# Side-chain preferences at a nanobody interface with a DUF1902 protein

A glutamate on a strand of the DUF1902 domain-containing protein from Pelistega offered its carboxylate to an approaching nanobody. Hydrophobic side chains lay nearby, and an acidic helix completed the site. All structures and effects described here were computational predictions, made without laboratory measurement.

Target sequence: MFKYRVGLPFWRSLARMGITLSVMIEVLHDNEANVFVVTSPNLHGLIVEASDIKALLHEIHSSIDELLYEELSHQVNVNIKIAGVAYV

Starting nanobody: EVQLVESGGGLVQAGGSLRLSCAASGFTFKIPNMTWYRQAPGKEREWVAAITRSGYTNYADSVKGRFTISRDNSKNTVYLQMNSLKPEDTAVYYCNVATLSPGYTRYSYWGQGTQVTVSS

Computed backbone of the complex, before any changes:
């Protein structure tokens, strides 16, 4: 399956043609604050926080969908890849 | 009734500073994330900065090092300190709150916007 990373040349045009986009995420688990924080190196507006994994997953998907809709005015197919996990 | 009210916009010379505020009211639960967007005439809305409930921040590359987002949870208010302003920062600035409700339905709330104009 061909996937094209958000942020690479022509990514908006390829997405509008129906190509699946790839979004990388980085997950931070803060043990003292008891939260998970997710950011993305290639979808820069993505920042979500939740203390529950189920809520975190819903926030990630919802946030990605909204950010990409704001960029494209078009619903797109997205594949999410974990780029890294960190603990503090 | 949920309301977000932006304030602090105005006209400023390039190199100057402004501090925007976004006051949130009508929420019956903790506000997890607060986000600033901006939209210049004839352009698409652009994400600027966000802060989580616990204080984690992220910034668009175009504003890193110049803008600082902060929050005062006791007032349900988020601030955007804008330093070293450039004419390219001219836009209407909007604050946004997105949250989950019971059943994992996501709600998104927007303010009316505040105009920032940076003269050269």
């Amino acid at each position: 399956m061909f996937k094209y990373r958000v942020g690479l040349p022509f990514w908006r045009s390829l997405a509008r043609m129906g190509i699946t986009l790839s979004v990388m995420i980085e997950v931070l688990h803060d043990n003292e604050a008891n939260v998970f924080v997710v950011t993305s190196p290639n979808l820069h507006g993505l920042i979500v926080e939740a203390s529950d994994i189920k809520a975190l997953l819903h926030e990630i998907h919802s946030s990605i969908d909204e950010l990409l809709y704001e960029e494209l005015s078009h619903q797109v197919n997205v594949n999410i890849k974990i780029a890294g996990v960190a603990y503090v | 009734e949920v309301q977000l009210v932006e304030s602090g916009g105005g006209l400023v010379q390039a190199g100057g500073s402004l501090r925007l505020s976004c006051a949130a009211s009508g929420f019956t639960f903790k506000i997890p994330n607060m986000t600033w967007y901006r939209q210049a005439p004839g352009k698409e809305r652009e994400w600027v900065a966000a802060i989580t409930r616990s204080g984690y921040t992220n910034y668009a590359d175009s504003v890193k090092g110049r803008f600082t987002i902060s929050r005062d949870n006791s007032k349900n208010t988020v601030y955007l300190q804008m330093n070293s302003l450039k004419p390219e920062d001219t836009a209407v600035y909007y604050c946004n709150v997105a949250t989950l409700s019971p059943g994992y339905t996501r709600y998104s709330y927007w303010g009316q916007g505040t105009q920032v104009t940076v003269s050269s």

Residues were numbered sequentially along each chain, without an antibody numbering scheme. Each mutant was built from, and compared with, the parent sequence, meaning the best design at that point. Substitutions always refer to the binder.

## 1. T52G+T99R+L100S

In CDR2, Thr52 lay against the target's Ile47 and Glu49, hydrogen bonding to the latter. In CDR3, Thr99 had no stable partner and Leu100 touched target Glu59. Introduced together, the substitutions were predicted to impair binding severely and were discarded. No reliable complex emerged; losing the threonine's contacts was one plausible cause.

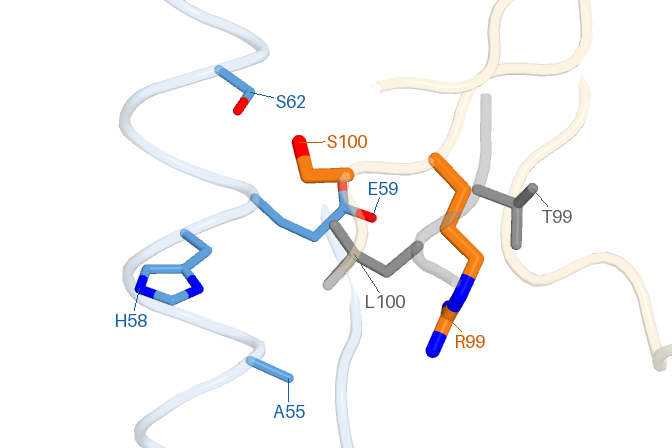
L100S and T99R are overlaid on the parent pose near target His58 and Glu59, with old side chains gray, new ones orange and target residues blue. Throughout, dashed lines are the polar contacts of just the one model drawn; some don't hold up in repeat predictions, and the text doesn't count them.

## 2. N33I

Asn33 in CDR1 formed a hydrogen bond to the backbone of target Ile47. With isoleucine there, the binder was predicted to bind better, and this became the parent sequence. Ile33 nestled against target Ile47 and Val48, while binder Arg53 gained a backbone hydrogen bond to Glu49. Covering this hydrophobic patch apparently outweighed the lost polar contact.

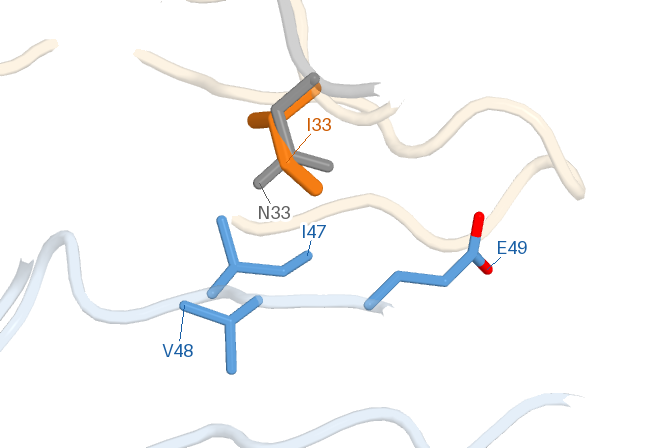
N33I is shown beside target Ile47, Val48 and Glu49.

## 3. S108K

Ser108 in CDR3 hydrogen bonded to Glu66 on the target helix. The lysine mutant engaged the target about as strongly as its parent in the prediction and was not retained. Lys108 formed salt bridges with target Glu66 and Glu70, but exposed ion pairs may barely repay the cost of displacing water.

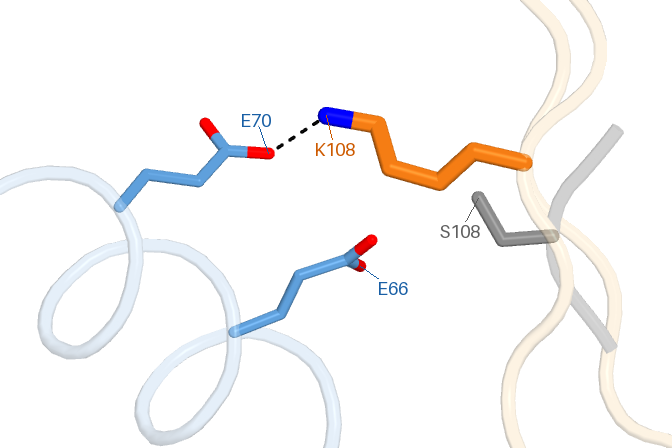
S108K is shown with target Glu66 and Glu70.

## 4. N58D+L100R+S108K

Asn58 in CDR2 rested on target Ile47, Leu100 on His58 and Glu59, and Ser108 bonded to Glu66. Predicted binding increased, and all three substitutions were carried forward. Arg100 paired with target Glu59 and Lys108 with Glu70, while Asp58 only grazed Thr39 and Ile47. Binder Ala50 also reached Ile47. Charge complementarity with the helix may have helped, although S108K alone had been neutral and the other two were not separated.

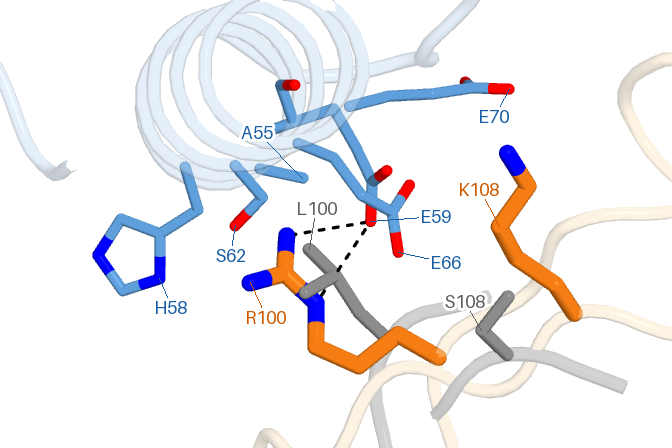
L100R and S108K are shown near target His58, Glu59, Glu66 and Glu70.

## 5. Y107K

Tyr107 in CDR3 made no persistent contact with the target. Swapping in lysine left modelled binding essentially unaltered, and the parent stood. Lys107 likewise found no partner, suggesting that extra positive charge offered little when out of reach of the acidic surface.

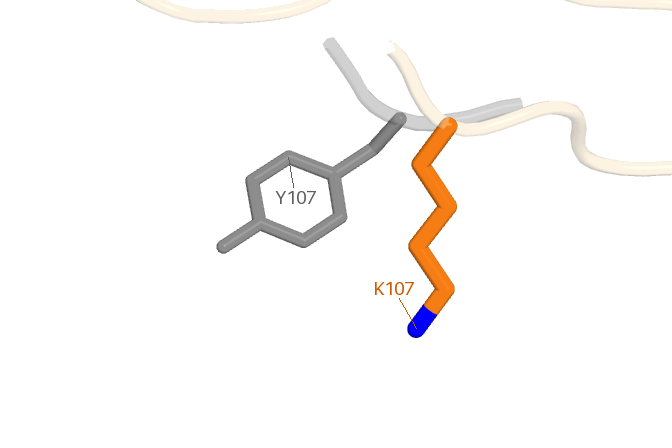
Y107K is shown with no target residue close enough to draw.

## 6. I33D+R53L+R100L

Ile33 covered target Ile47 and Val48, the Arg53 backbone bonded to Glu49, and Arg100 touched His58 and paired with Glu59. This mutant ended up far worse in predicted binding and was rejected. Its placement was too uncertain to assign contacts. A carboxylate facing the hydrophobic patch was a likely liability, though it was not tested alone.

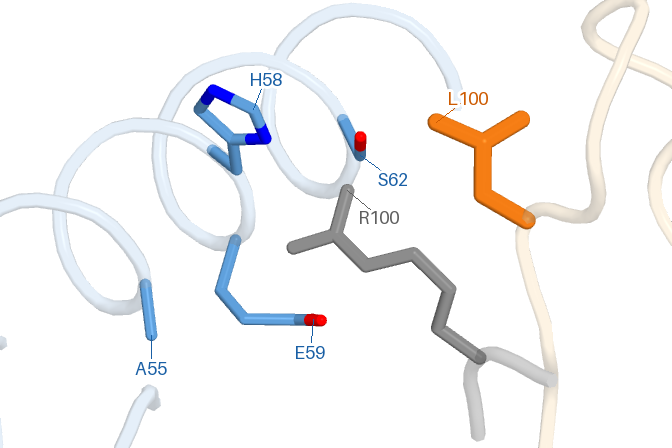
R100L is overlaid on the parent pose near target His58 and Glu59.

## 7. R100K

Arg100 leaned on target His58 and formed a salt bridge with Glu59. The lysine mutant was expected to bind about as strongly, so arginine stayed. Lys100 preserved the salt bridge without the histidine contact, implying that either cation could serve.

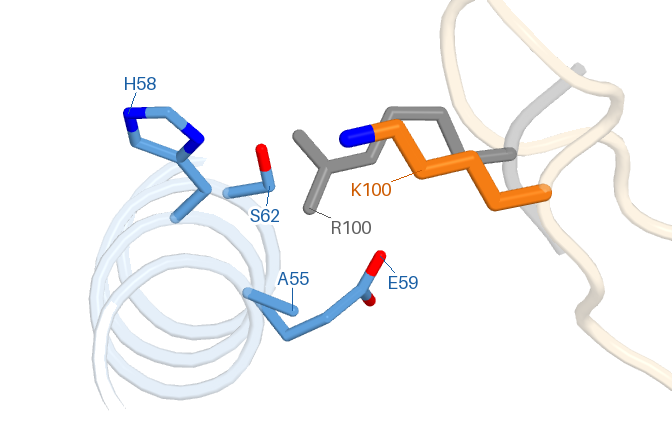
R100K is shown beside target His58 and Glu59.

## 8. R53K+R106W+K108R

Arg53 bonded through its backbone to target Glu49. In CDR3, Arg106 paired with Glu59 and Glu66 and bonded to Ser63, while Lys108 paired with Glu70. Computed binding decreased, and the mutant was dropped. Trp106 lay along the helix and bonded to target Ser62, and Arg108 paired with Glu66. However, position 106 lost its salt bridges, Lys53 scarcely reached Glu49, and Ile33 left target Val48. Any of these losses could have contributed.

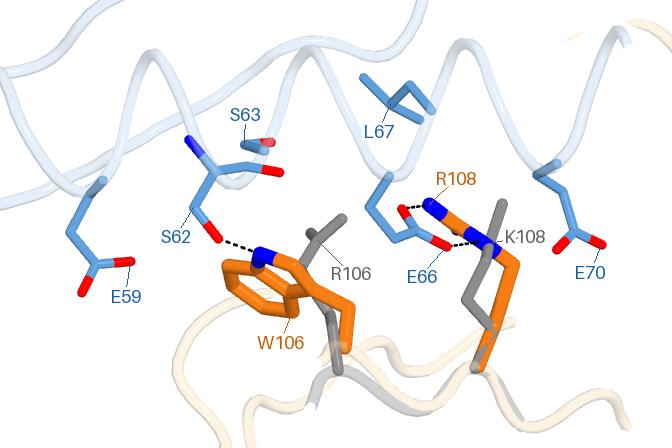
R106W and K108R are shown near target Glu59, Ser62, Glu66 and Glu70, with the old binder overlaid on the new pose.

## 9. A50M+Y56M+R100Q

In CDR2, Ala50 touched target Ile47, and Tyr56 lay across Leu28, Asp30 and Val37, hydrogen bonding to Asp30. Arg100 contacted His58 and Glu59. The combined change sharply impaired predicted binding and was abandoned. No dependable pose remained, perhaps because it crowded position 50 while removing both an aromatic ring and a charge.

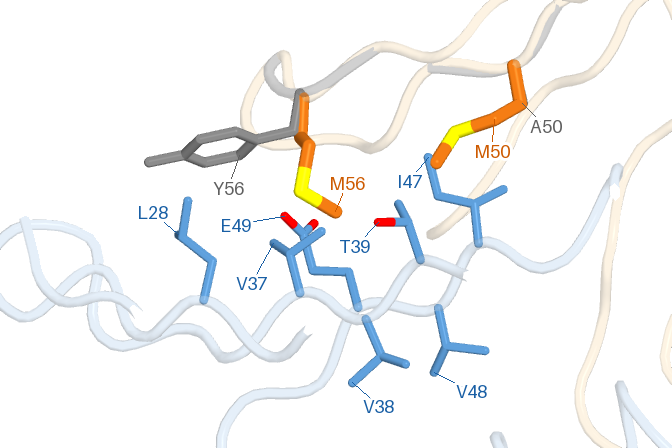
Y56M and A50M are overlaid on the parent pose near target Leu28, Val37 and Ile47.

## 10. G55Y+Y104S+K108H

Gly55 in CDR2 had no lasting partner, Tyr104 in CDR3 rested on target His58, and Lys108 touched Glu66 and paired with Glu70. The resulting binder was modelled as binding better and became the parent sequence. Ser104 made a backbone hydrogen bond to target Ser62, His108 bonded to Glu66, and Tyr55 made no steady contact. CDR3 may have fitted the helix better, but no single substitution could be credited.

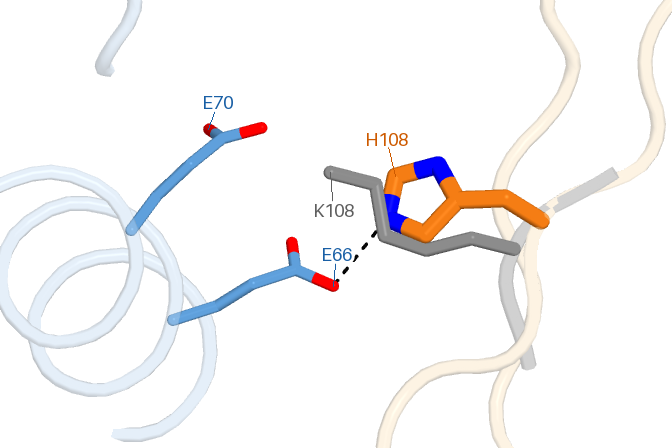
K108H is shown with target Glu66 and Glu70.

## 11. Y56I

Tyr56 spanned target Leu28 and Val37, with a hydrogen bond to Asp30. The isoleucine mutant engaged the target far less strongly in the prediction and was discarded. Ile56 kept both hydrophobic contacts but could not bond to Asp30, and the Arg53 backbone bond to target Glu49 disappeared. Hydrophobicity alone appeared insufficient here.

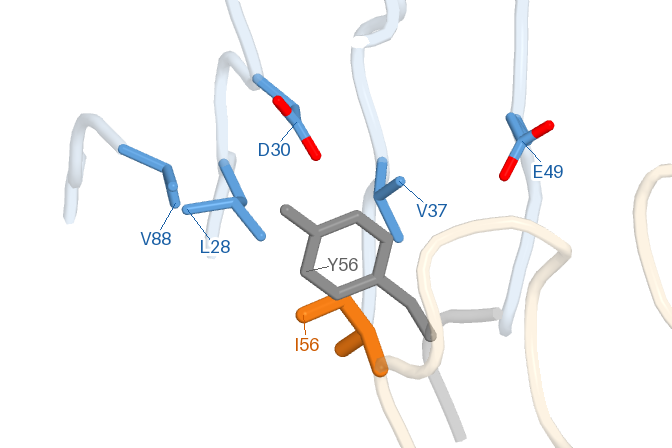
Y56I is shown among target Leu28, Asp30 and Val37.

## 12. Y56N

The same tyrosine, with its contacts to target Leu28, Asp30 and Val37, was next replaced by asparagine. Predicted binding showed a clear decrease, and tyrosine was kept. Asn56 still bonded to Asp30 and touched Val37 but missed Leu28. Binder Arg100 gained a bond to target Ser62, while Ile33, Arg53 and Ser104 each lost a contact. Tyrosine probably suited the position by combining a broad nonpolar face with a hydrogen bond donor.

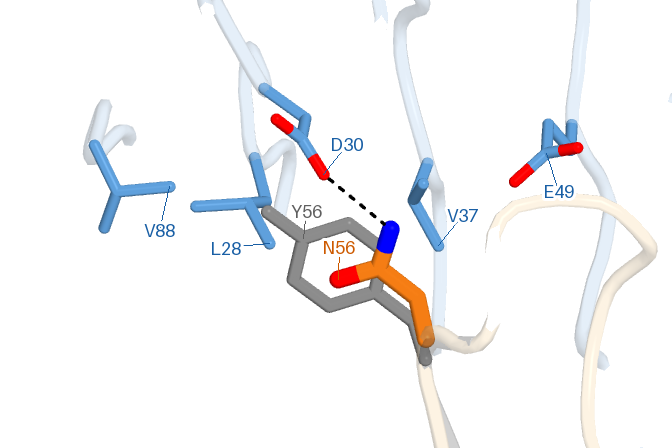
Y56N is shown among target Leu28, Asp30 and Val37.

## 13. P32N+D58H+H108R

Pro32 in CDR1 brushed target Glu49, Asp58 touched Thr39, and His108 bonded to Glu66. These substitutions weakened modelled binding and were not adopted. Asn32 had no stable partner, His58 of the binder still met Thr39, and Arg108 paired with Glu66 and touched Leu67. The pose shifted, bringing framework Glu44 into a salt bridge with target Arg12 but also near Glu71. That repulsion, or losing proline's rigidity, may have offset the new contacts.

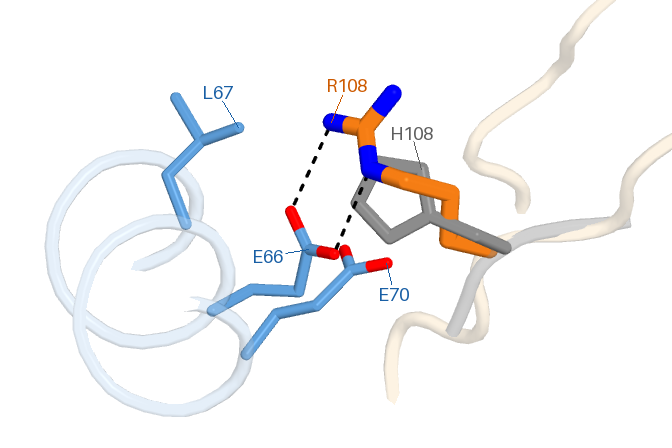
H108R is shown near target Glu66, Leu67 and Glu70, with the old binder overlaid on the new pose.

## 14. R106H

Arg106 now paired with target Glu59 and lay against Ser62 and Ser63. With histidine, the binder was expected to bind about as well as before, and the parent was retained. His106 hydrogen bonded to target Glu59 and Glu66, while binder Ser104 lost its bond to Ser62. Hydrogen bonds could apparently stand in for the salt bridge.

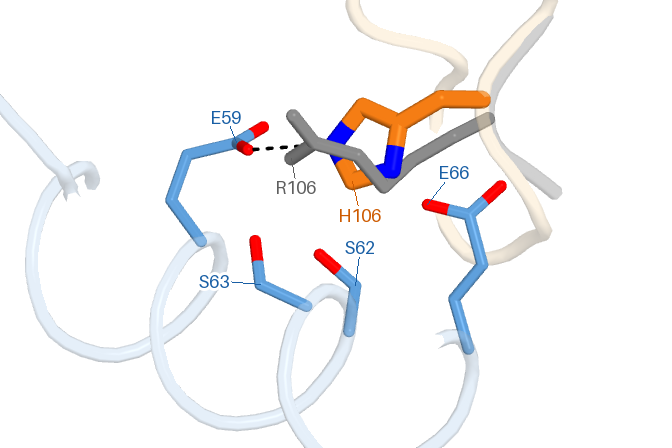
R106H is shown against target Glu59, Ser62, Ser63 and Glu66.

## 15. R53I+Y56W+D58N

Arg53 made its backbone bond to target Glu49, Tyr56 contacted Leu28, Asp30 and Val37, and Asp58 met Thr39. The mutant was predicted to engage the target less strongly and was set aside. Trp56 kept the tyrosine's contacts, including the hydrogen bond, and added target Val88, while Asn58 still touched Thr39. Ile53 only skimmed Glu49. Losing that backbone bond may have mattered, so tryptophan itself could not be blamed with confidence.

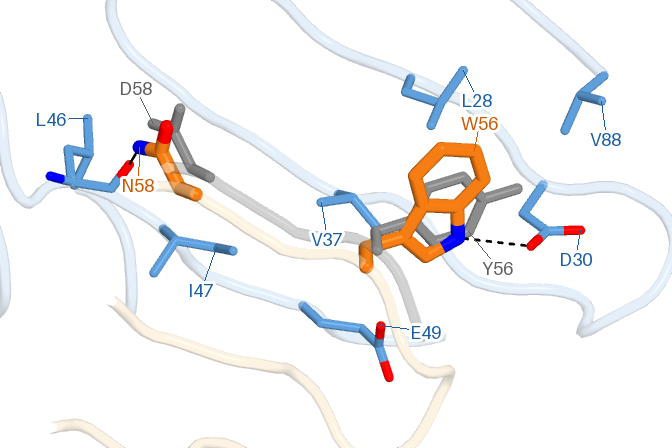
Y56W and D58N are shown near target Leu28, Asp30, Val37, Ile47 and Val88.

## 16. T52R+D58E+R106Y

Thr52 contacted target Ile47 and Glu49, Asp58 touched Thr39, and Arg106 paired with Glu59. Computed binding fell steeply, leaving the parent in place. No trustworthy binding mode was found. Arginine might seem a natural partner for Glu49, but it may have been too bulky for the threonine's niche.

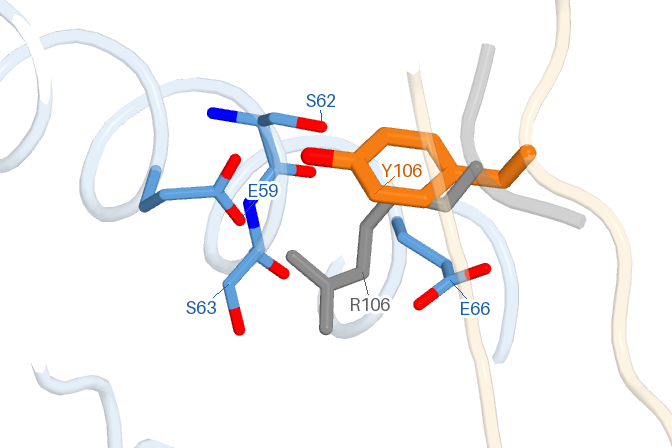
R106Y is overlaid on the parent pose near target Glu59, Ser62, Ser63 and Glu66.

## 17. A50V+T52R+Y56M

Ala50 and Thr52 both rested on target Ile47, with Thr52 bonding to Glu49 and Tyr56 to Asp30. Together, the substitutions greatly impaired predicted binding and were rejected. The complex could not be modelled with confidence, plausibly because two compact residues were enlarged as the tyrosine was removed.

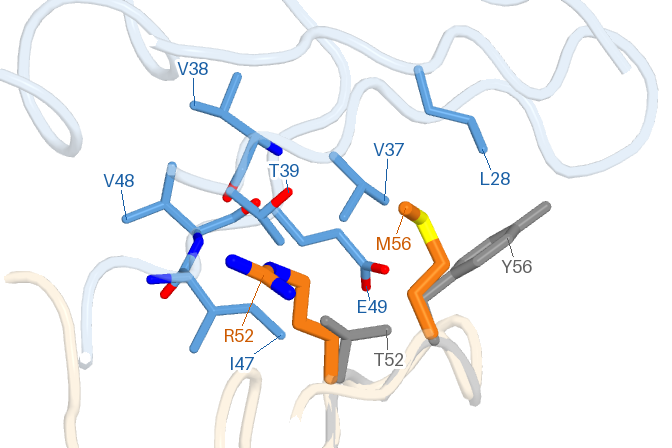
Y56M and T52R are overlaid on the parent pose near target Leu28, Val37, Ile47 and Glu49.

## The resulting design and the preferences of the target

The best design was mutant 10, carrying N33I+G55Y+N58D+L100R+Y104S+S108H relative to the start. It was predicted to bind far better than the starting nanobody, through a confidently modelled interface.

Final sequence: EVQLVESGGGLVQAGGSLRLSCAASGFTFKIPIMTWYRQAPGKEREWVAAITRSYYTDYADSVKGRFTISRDNSKNTVYLQMNSLKPEDTAVYYCNVATRSPGSTRYHYWGQGTQVTVSS

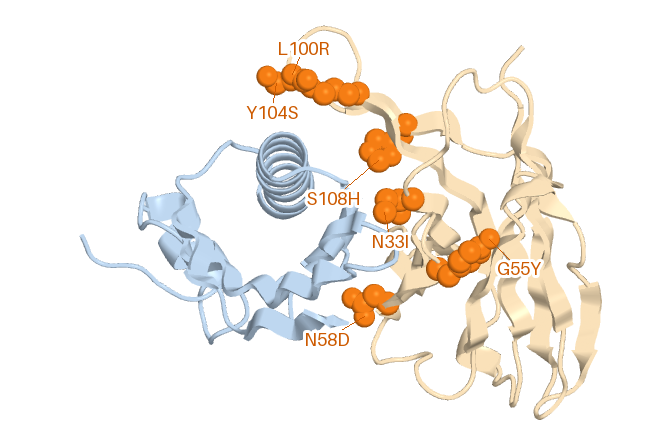
The final complex is shown with the target pale blue, the binder pale orange and side chains differing from the start as orange spheres.

On the target's strands, the predictions favored a hydrophobic residue at binder position 33, covering Ile47 and Val48. They also favored Tyr56, whose ring met target Leu28 and Val37 while its hydroxyl reached Asp30. Target Glu49 was held by hydrogen bonds from binder Thr52, Ser54 and the Arg53 backbone. Compact residues at positions 50 and 52 appeared preferable, although these were only changed in combinations.

The acidic helix was more permissive, accepting cations or hydrogen bond donors: arginine or lysine at binder position 100, arginine or histidine at 106, and serine, lysine or histidine at 108. Arg100 made no steady contact in the final model, and extra salt bridges did not by themselves improve predicted binding. The predictions argued most clearly against isoleucine or asparagine at position 56, and more tentatively against charge at 33, bulk at 50 or 52, and changes that disturbed the hydrogen bonds around target Glu49.